Reading the interface between a minibinder and a MarR family regulator

We start with a three-helix minibinder of 63 residues, set against a MarR family transcriptional regulator from Streptomycetaceae.

Target sequence: MTEEDRCVPTARAVIPSQVRILTTFAHLSGPDRAVVVSARVAKHIGISGDTVTETLRFFASAGLLQGARGRYAITAAGAEVARLWPQDETRARVLLHRSFRDHWATRLALELLRDGPVDQSILAEQLQQGLPGNPRRGMYLVEWLVIALVVNRDGAMRIHAPTVDDHLGNIPAGAVSAARVTDTGQWRIMGMTNESLKRLPGPRYAAVLDAFCQVLDNLDQVENA

Starting binder: MSEYQKEFFYIQVQAKTPLEELRLVKVKFKEALEAYKKNPTEEGREKLDVLLKNGIEVVKKFL

In silico complex, binder last:
Amino acid sequence: MTEEDRCVPTARAVIPSQVRILTTFAHLSGPDRAVVVSARVAKHIGISGDTVTETLRFFASAGLLQGARGRYAITAAGAEVARLWPQDETRARVLLHRSFRDHWATRLALELLRDGPVDQSILAEQLQQGLPGNPRRGMYLVEWLVIALVVNRDGAMRIHAPTVDDHLGNIPAGAVSAARVTDTGQWRIMGMTNESLKRLPGPRYAAVLDAFCQVLDNLDQVENA
Amino acid sequence: MSEYQKEFFYIQVQAKTPLEELRLVKVKFKEALEAYKKNPTEEGREKLDVLLKNGIEVVKKFL
């Protein structure tokens, strides 16, 4: 992507409103993913045309839309994000991760984080350097990077690269798994310890894990009823 | 920690119900297992070990 595709989100709408712009765009584009103009979205949700245009331009920079100058069509990725967001926000964010993984903002953020965590406001300023508008645009850009799971934010509003702390389980294991992790040094499946499982040859290892897949499948089927 | 472990952990944190968590774990676990079967690497095992550990904890919520 060229530097001409670098843009930041609007400063004029909070993140939930920016998401609503995307979901409304998807609705208006229909199953054929027809071209939709900014003004039609703006009229539908009561947000200014300029705010909508800035938001659509940002979404296009992330590959959720294609086109330019207020005339966009939603991509397959954008349509899936919009479809999933109201029903399964977690899956929508996983799809966003795929769209943002190679985004210019992600690359720059990870470069800026190479020497350790950075305060969110400082990172936002650095990401917006040379780009126009209210500094809140850079703040919302960082919010989108966090939403897309390409960087982490701690309780002190510092942004972290997703490296050593993730594999140690501090944040995700601490947030979800920490209550269950207090004895995670050892766990069992089908009577095998994690240490015994590690010693299995590849084919036997895969066979045990196939059995676990069957457990997941059966639980999913039962709970759907 | 690799990017796939980060992606999985954030999916686990963002799940709103145990059933949603199960479905996310199932998708990611199956993808990683198929990748491992095609190319058995130590990194693939590391990814599967993390996914399995978390999957066991999710399964316990249904037992």
């Amino acid at each position: 992507m060229t530097e001409e595709d670098r843009c930041v989100p609007t400063a004029r709408a909070v993140i939930p409103s920016q998401v609503r712009i995307l979901t409304t765009f998807a609705h208006l584009s229909g199953p054929d993913r027809a071209v939709v103009v900014s003004a039609r979205v703006a009229k539908h949700i009561g947000i200014s045309g300029d705010t909508v245009t800035e938001t659509l331009r940002f979404f296009a920079s992330a590959g959720l839309l294609q086109g330019a100058r207020g005339r966009y069509a939603i991509t397959a990725a954008g349509a899936e994000v919009a479809r999933l967001w109201p029903q399964d926000e977690t899956r929508a964010r996983v799809l966003l991760h795929r769209s943002f993984r190679d985004h210019w903002a992600t690359r720059l953020a990870l470069e800026l984080l190479r020497d350790g965590p950075v305060d969110q406001s400082i990172l936002a300023e650095q990401l917006q350097q040379g780009l126009p508008g209210n500094p809140r645009r850079g703040m919302y850009l960082v919010e989108w990077l966090v939403i897309a799971l390409v960087v982490n934010r701690d309780g002190a509003m510092r942004i972290h690269a997703p490296t050593v702390d993730d594999h140690l389980g501090n944040i995700p294991a601490g947030a979800v798994s920490a209550a269950r992790v207090t004895d995670t040094g050892q766990w069992r499946i089908m009577g095998m310890t994690n240490e015994s499982l590690k010693r299995l040859p590849g084919p036997r290892y895969a066979a045990v894990l196939d059995a676990f897949c069957q457990v997941l499948d059966n639980l999913d089927q039962v709970e759907n009823a | 920690m690799s990017e796939y472990q980060k992606e999985f952990f954030y999916i686990q944190v963002q799940a709103k119900t145990p059933l949603e968590e199960l479905r996310l774990v199932k998708v990611k676990f199956k993808e990683a297992l198929e990748a491992y079967k095609k190319n058995p690497t130590e990194e693939g095992r590391e990814k599967l070990d993390v996914l399995l550990k978390n999957g066991i904890e999710v399964v316990k919520k249904f037992l």

Residues numbered up to 63 are the binder's, and higher numbers are the target's. The binder's second and third helices lie along the target helix running from Gly202 to Asn224. Phe29, Leu33, Leu52 and Ile56 supply hydrophobic contact, while Arg23, Lys26, Lys30 and Lys37 pair with target aspartates. The first helix reaches toward His97 and Leu149. Every structure here is a computer model, and every effect on binding is predicted from those models, not measured. We compare each variant with the baseline, the best design so far.

1. We begin with M1T, at the binder's tip, where Met1 touches the target's His167. The variant ranks about level with the start, which remains the baseline. Thr1 finds no lasting partner and the pose shifts, so the methionine contact seems dispensable.

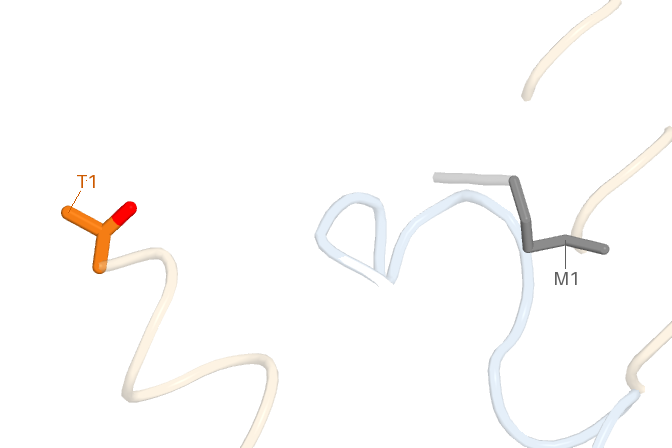
M1T, with the old binder laid onto the new pose and no target residue near enough to draw; close-ups show old side chains gray, new ones orange and target residues blue. Here and below, any dashes link polar atoms that lie close in one sampled model; the discussion ignores those that don't recur across predictions.

2. Next comes P40M+R45K+D49Q. Pro40 has no regular target contact, Arg45 hydrogen-bonds to the backbone of Lys198 and Leu200, and Asp49 hydrogen-bonds to Tyr205. The modelled interface improves greatly, and this becomes the baseline. In a shifted pose, Met40 reaches Gly202 and Pro203, and Lys45 preserves the backbone bonds. Gln49 keeps the Tyr205 bond, adds one to the Asn194 backbone, and rests against Trp187, Lys198 and Tyr205. Fuller coverage of this end of the site probably helps, though this variant cannot divide the credit.

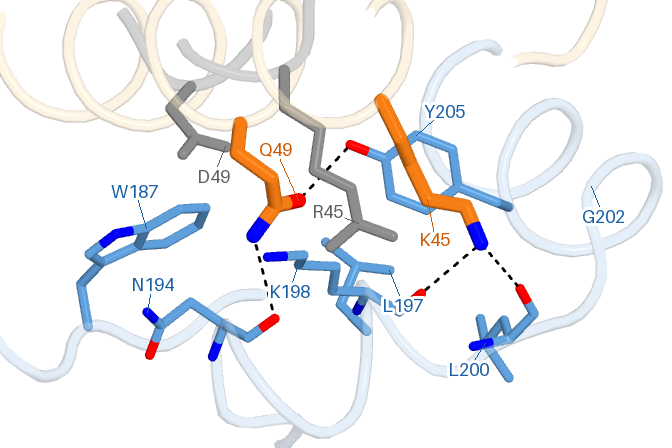
R45K and D49Q, with target residues including Trp187, Asn194, Lys198, Leu200 and Tyr205.

3. L63Q changes the binder's last residue, which makes no consistent contact. The predicted effect is neutral, and we keep the baseline. Gln63 also stays clear of the target.

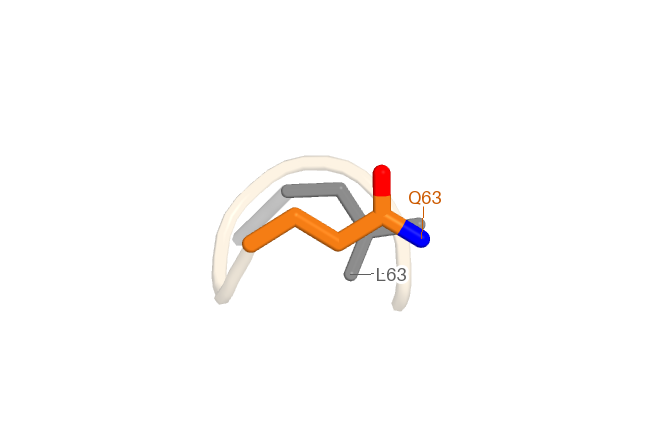
L63Q, with no target residue near enough to draw.

4. Q49D restores aspartate where Gln49 bonds to Asn194 and Tyr205. This variant scores below the baseline and is dropped. Asp49 touches only Lys198, having lost the hydrogen bonds and the Trp187 contact. With position 49 isolated, we can say that glutamine contributes, perhaps through its reach, its neutral amide or both.

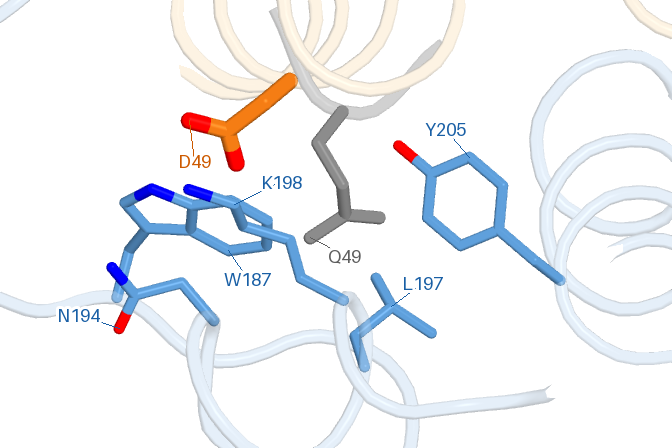
Q49D beside the target's Trp187, Asn194, Lys198 and Tyr205.

5. Q49E replaces that same hydrogen-bonding glutamine with an acid of matching length. The modelled interaction gets much weaker, so Gln49 stays. Glu49 forms a salt bridge with Lys198 but gives up Trp187, Asn194 and Tyr205. Length alone is evidently insufficient. An amide can donate a hydrogen bond to a backbone carbonyl and a carboxylate cannot, which may explain why both acids fall short.

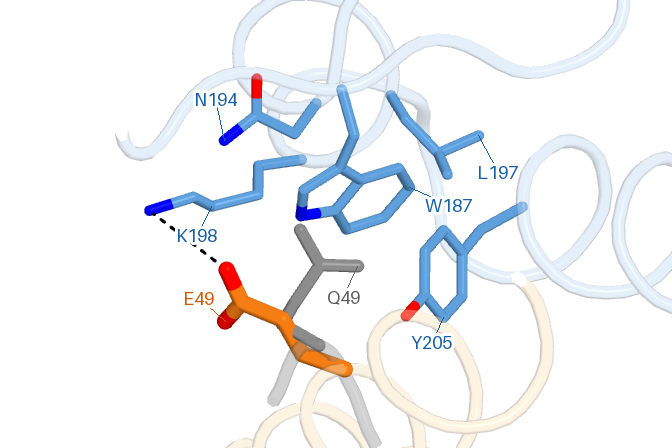
Q49E beside the target's Trp187, Asn194, Lys198 and Tyr205.

6. Q12N shortens a first-helix residue with no settled partner. The ranking hardly moves, and the baseline stands. The pose shifts, and Asn12 meets Val94 and hydrogen-bonds to Arg98. These added contacts bring no evident gain, for reasons the model leaves unclear.

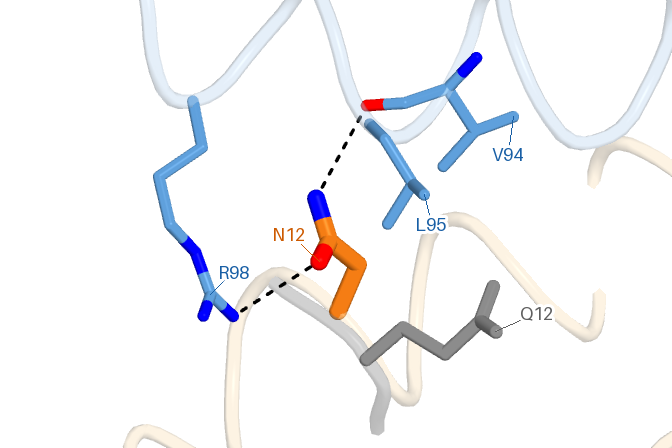
Q12N near the target's Val94, Leu95 and Arg98, with the old binder laid onto the new pose.

7. With K16R we turn to a loop lysine that has no dependable contact in this baseline. The two designs score alike, so we keep lysine. Arg16 likewise fails to engage the target.

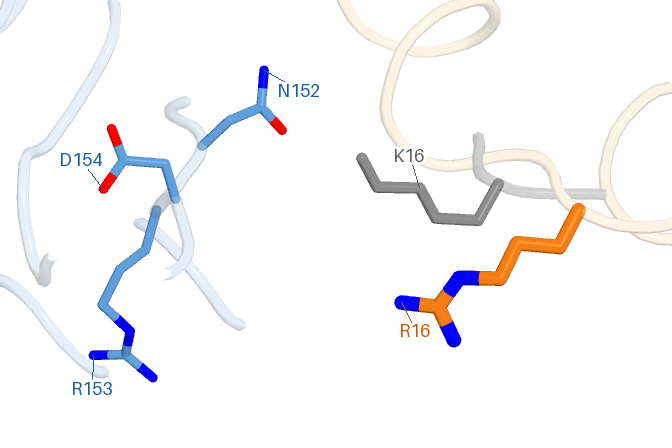
K16R near the target's Asn152, Arg153 and Asp154.

8. Now consider L22V+V27A+L48Q. Leu22 touches Leu219 and Asp220, Val27 has no stable contact, and Leu48 lies against Tyr205 and Leu209. The modelled interface deteriorates sharply, and we discard the variant. Val22 retains only Leu219, Ala27 touches nothing consistently, and Gln48 puts a polar group against the leucine's former partners. The binder's Leu33 and Tyr36 also lose contacts. Poorer hydrophobic packing is a plausible cause, but we cannot single out a mutation.

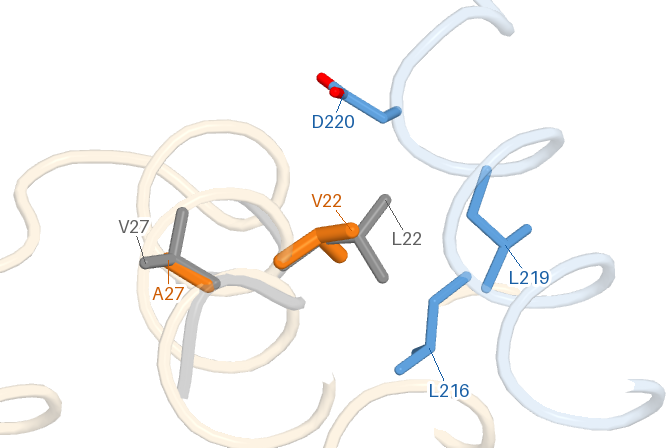
L22V and V27A with the target's Leu216, Leu219 and Asp220, the old binder laid onto the new pose.

9. K28F puts an aromatic ring on the second helix, where Lys28 has no regular target partner. The predicted effect is strongly positive, and Phe28 joins the baseline. The ring settles against Val94, while the binder's Glu7 gains contact with His97 and a salt bridge to Arg98. Phenylalanine probably covers a hydrophobic spot, and removing a positive charge near Arg98 may also help.

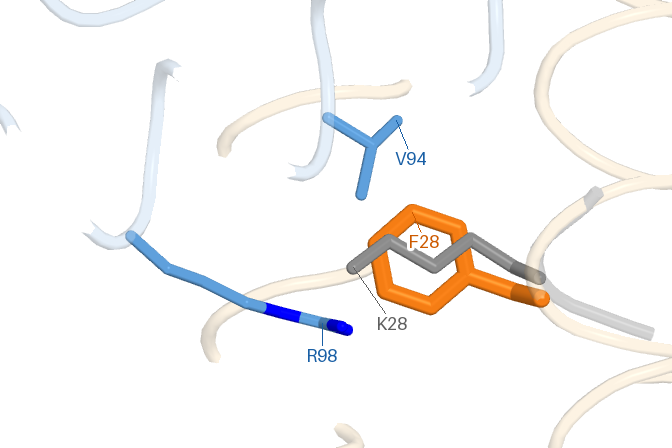
K28F beside the target's Val94 and Arg98.

10. I11V trims a side chain that now touches His97 and Leu149. The modelled interface is essentially unchanged, and Ile11 stays. Valine reaches the same partners, suggesting that the extra carbon matters little.

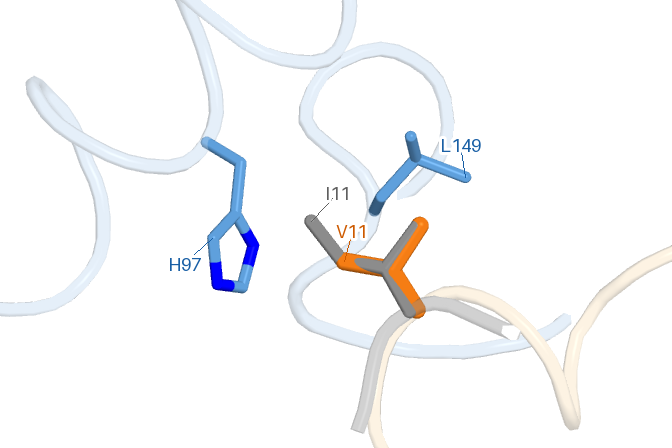
I11V beside the target's His97 and Leu149.

11. In Q12I+Q14I+G55Y, Gln12 starts without a firm contact, Gln14 hydrogen-bonds to the Leu149 backbone, and Gly55 just grazes Phe212. The combination ranks worse and is set aside. Ile12 brushes Val176, Tyr55 meets Leu216, and Ile14 lies along the stretch from Leu149 to Asn152 without the hydrogen bond. The binder's Lys16 also loses a bond to Asn152 that it makes in this baseline. Lost polar anchoring or crowding by tyrosine could be responsible.

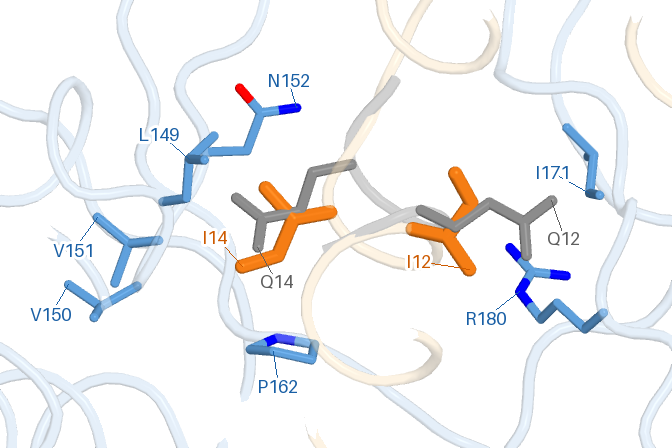
Q14I and Q12I, with target residues including Leu149, Val150, Val151, Asn152 and Pro162.

12. V59F enlarges a residue in contact with Phe212 and Leu219. It scores on a par with the baseline, which we retain. Phe59 keeps Leu219 and exchanges Phe212 for Val215, apparently an even trade.

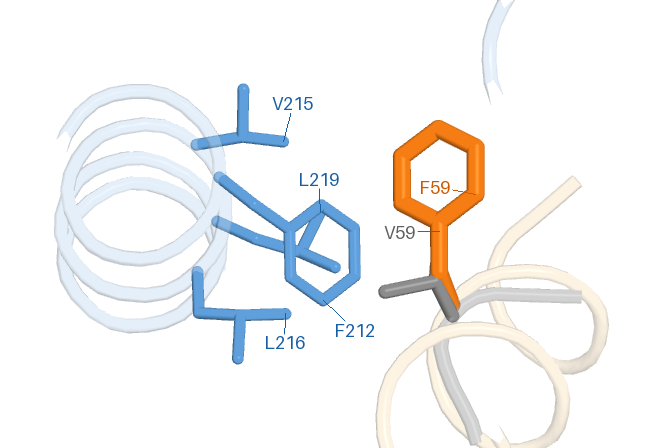
V59F among the target's Phe212, Val215, Leu216 and Leu219.

13. F29Y+L48Y+L52F alters the middle of the interface. Phe29 touches Leu209, Phe212, Cys213 and Leu216; Leu48 touches Tyr205 and Leu209; and Leu52 touches Trp187, Ile189 and Phe212. The variant scores far below the baseline and goes no further. Tyr29 gains a bond to the Leu209 backbone but loses Phe212, Tyr48 disengages, and Phe52 moves to Tyr205 and Leu209. Together, the larger side chains seem to spoil a close fit.

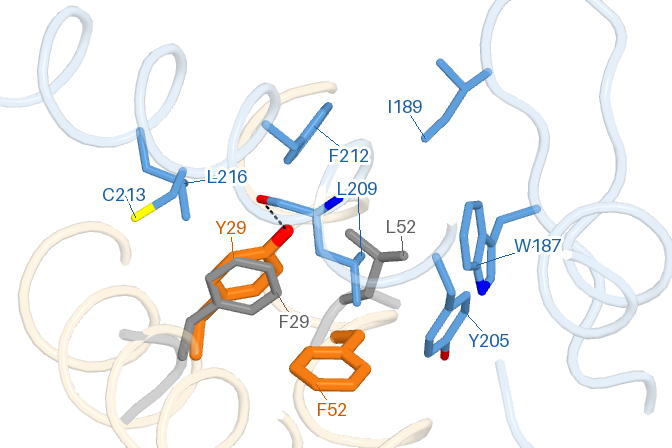
F29Y and L52F, with target residues including Trp187, Ile189, Tyr205, Leu209 and Phe212.

14. We move to V13P+Q49E+N54E. Val13 lightly skims the target around Asn152 and Pro162, Gln49 bonds to Asn194 and Tyr205, and Asn54 has no persistent contact. The predicted effect is strongly negative, and the baseline holds. Glu49 touches only Lys198, Pro13 scarcely reaches Asn152, and Glu54 finds no partner. Glu7 loses His97 and Arg98. The earlier result makes Q49E a suspect, and proline may also distort the first helix.

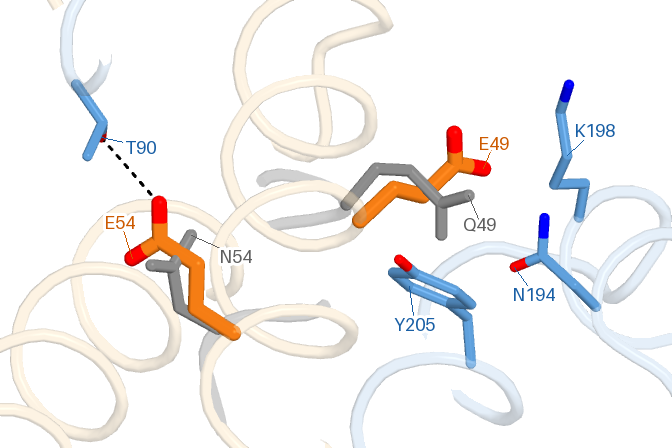
Q49E and N54E with the target's Thr90, Asn194, Lys198 and Tyr205, the old binder laid onto the new pose.

15. V13P+M40P+N54E changes the lightly engaged Val13 and the unengaged Asn54, along with Met40, which touches Gly202 and Pro203. The modelled interaction becomes far weaker, so none is carried forward. No new residue holds a target contact, and Glu7 again loses its partners. That repeated loss fits a first helix disturbed by proline, although V13P is never tested apart from N54E, and losing Met40 may add to the cost.

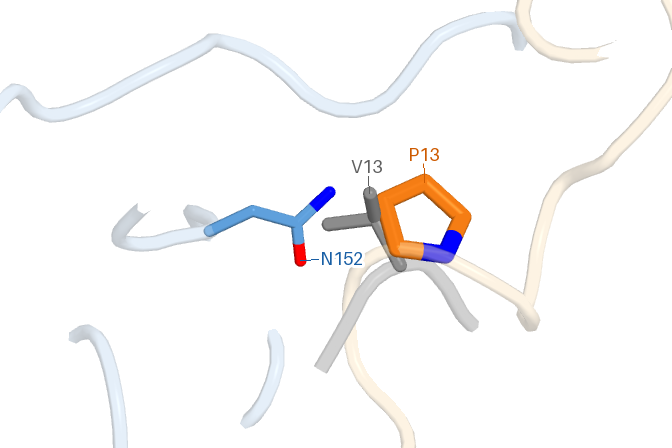
V13P near the target's Asn152, with the old binder laid onto the new pose.

The best design is therefore K28F+P40M+R45K+D49Q. It ranks far better than the start, and its interface is predicted with confidence.

Final binder: MSEYQKEFFYIQVQAKTPLEELRLVKVFFKEALEAYKKNMTEEGKEKLQVLLKNGIEVVKKFL

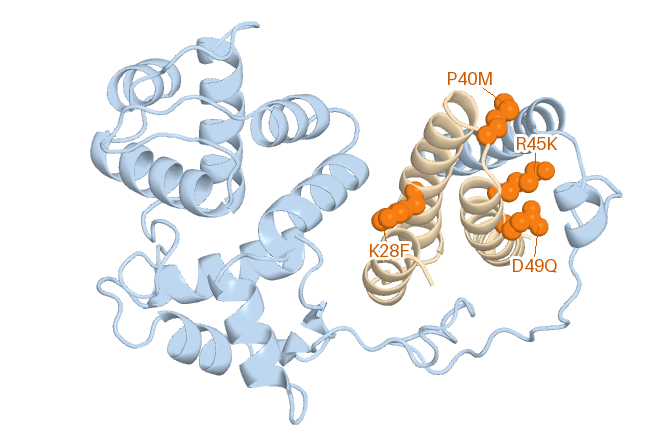
The final complex, with the target pale blue, the binder pale orange and side chains that differ from the start as orange spheres.

So what does this target want? The predictions favor a hydrophobic face built from Leu22, Phe29, Leu33, Leu48, Leu52 and Ile56, covering Trp187, Ile189 and the helix from Tyr205 to Leu219. Alongside it, basic residues at 23, 26, 30 and 37 meet Asp210, Asp217 and Asp220. The clearest individual preferences are phenylalanine over lysine at 28, against Val94, and neutral glutamine at 49, beside Asn194 and Tyr205. Met40, Lys45 and the hydrogen-bonding Gln14 belong to the favored design, though none is tested alone. Positions 1, 11, 12, 16, 59 and 63 tolerate the single mutations tried.

The predictions argue against an acid at 49, even one that gains a salt bridge. On the weaker evidence of combined mutations, they also discourage proline at 13 and making the central hydrophobic residues smaller, bulkier or more polar.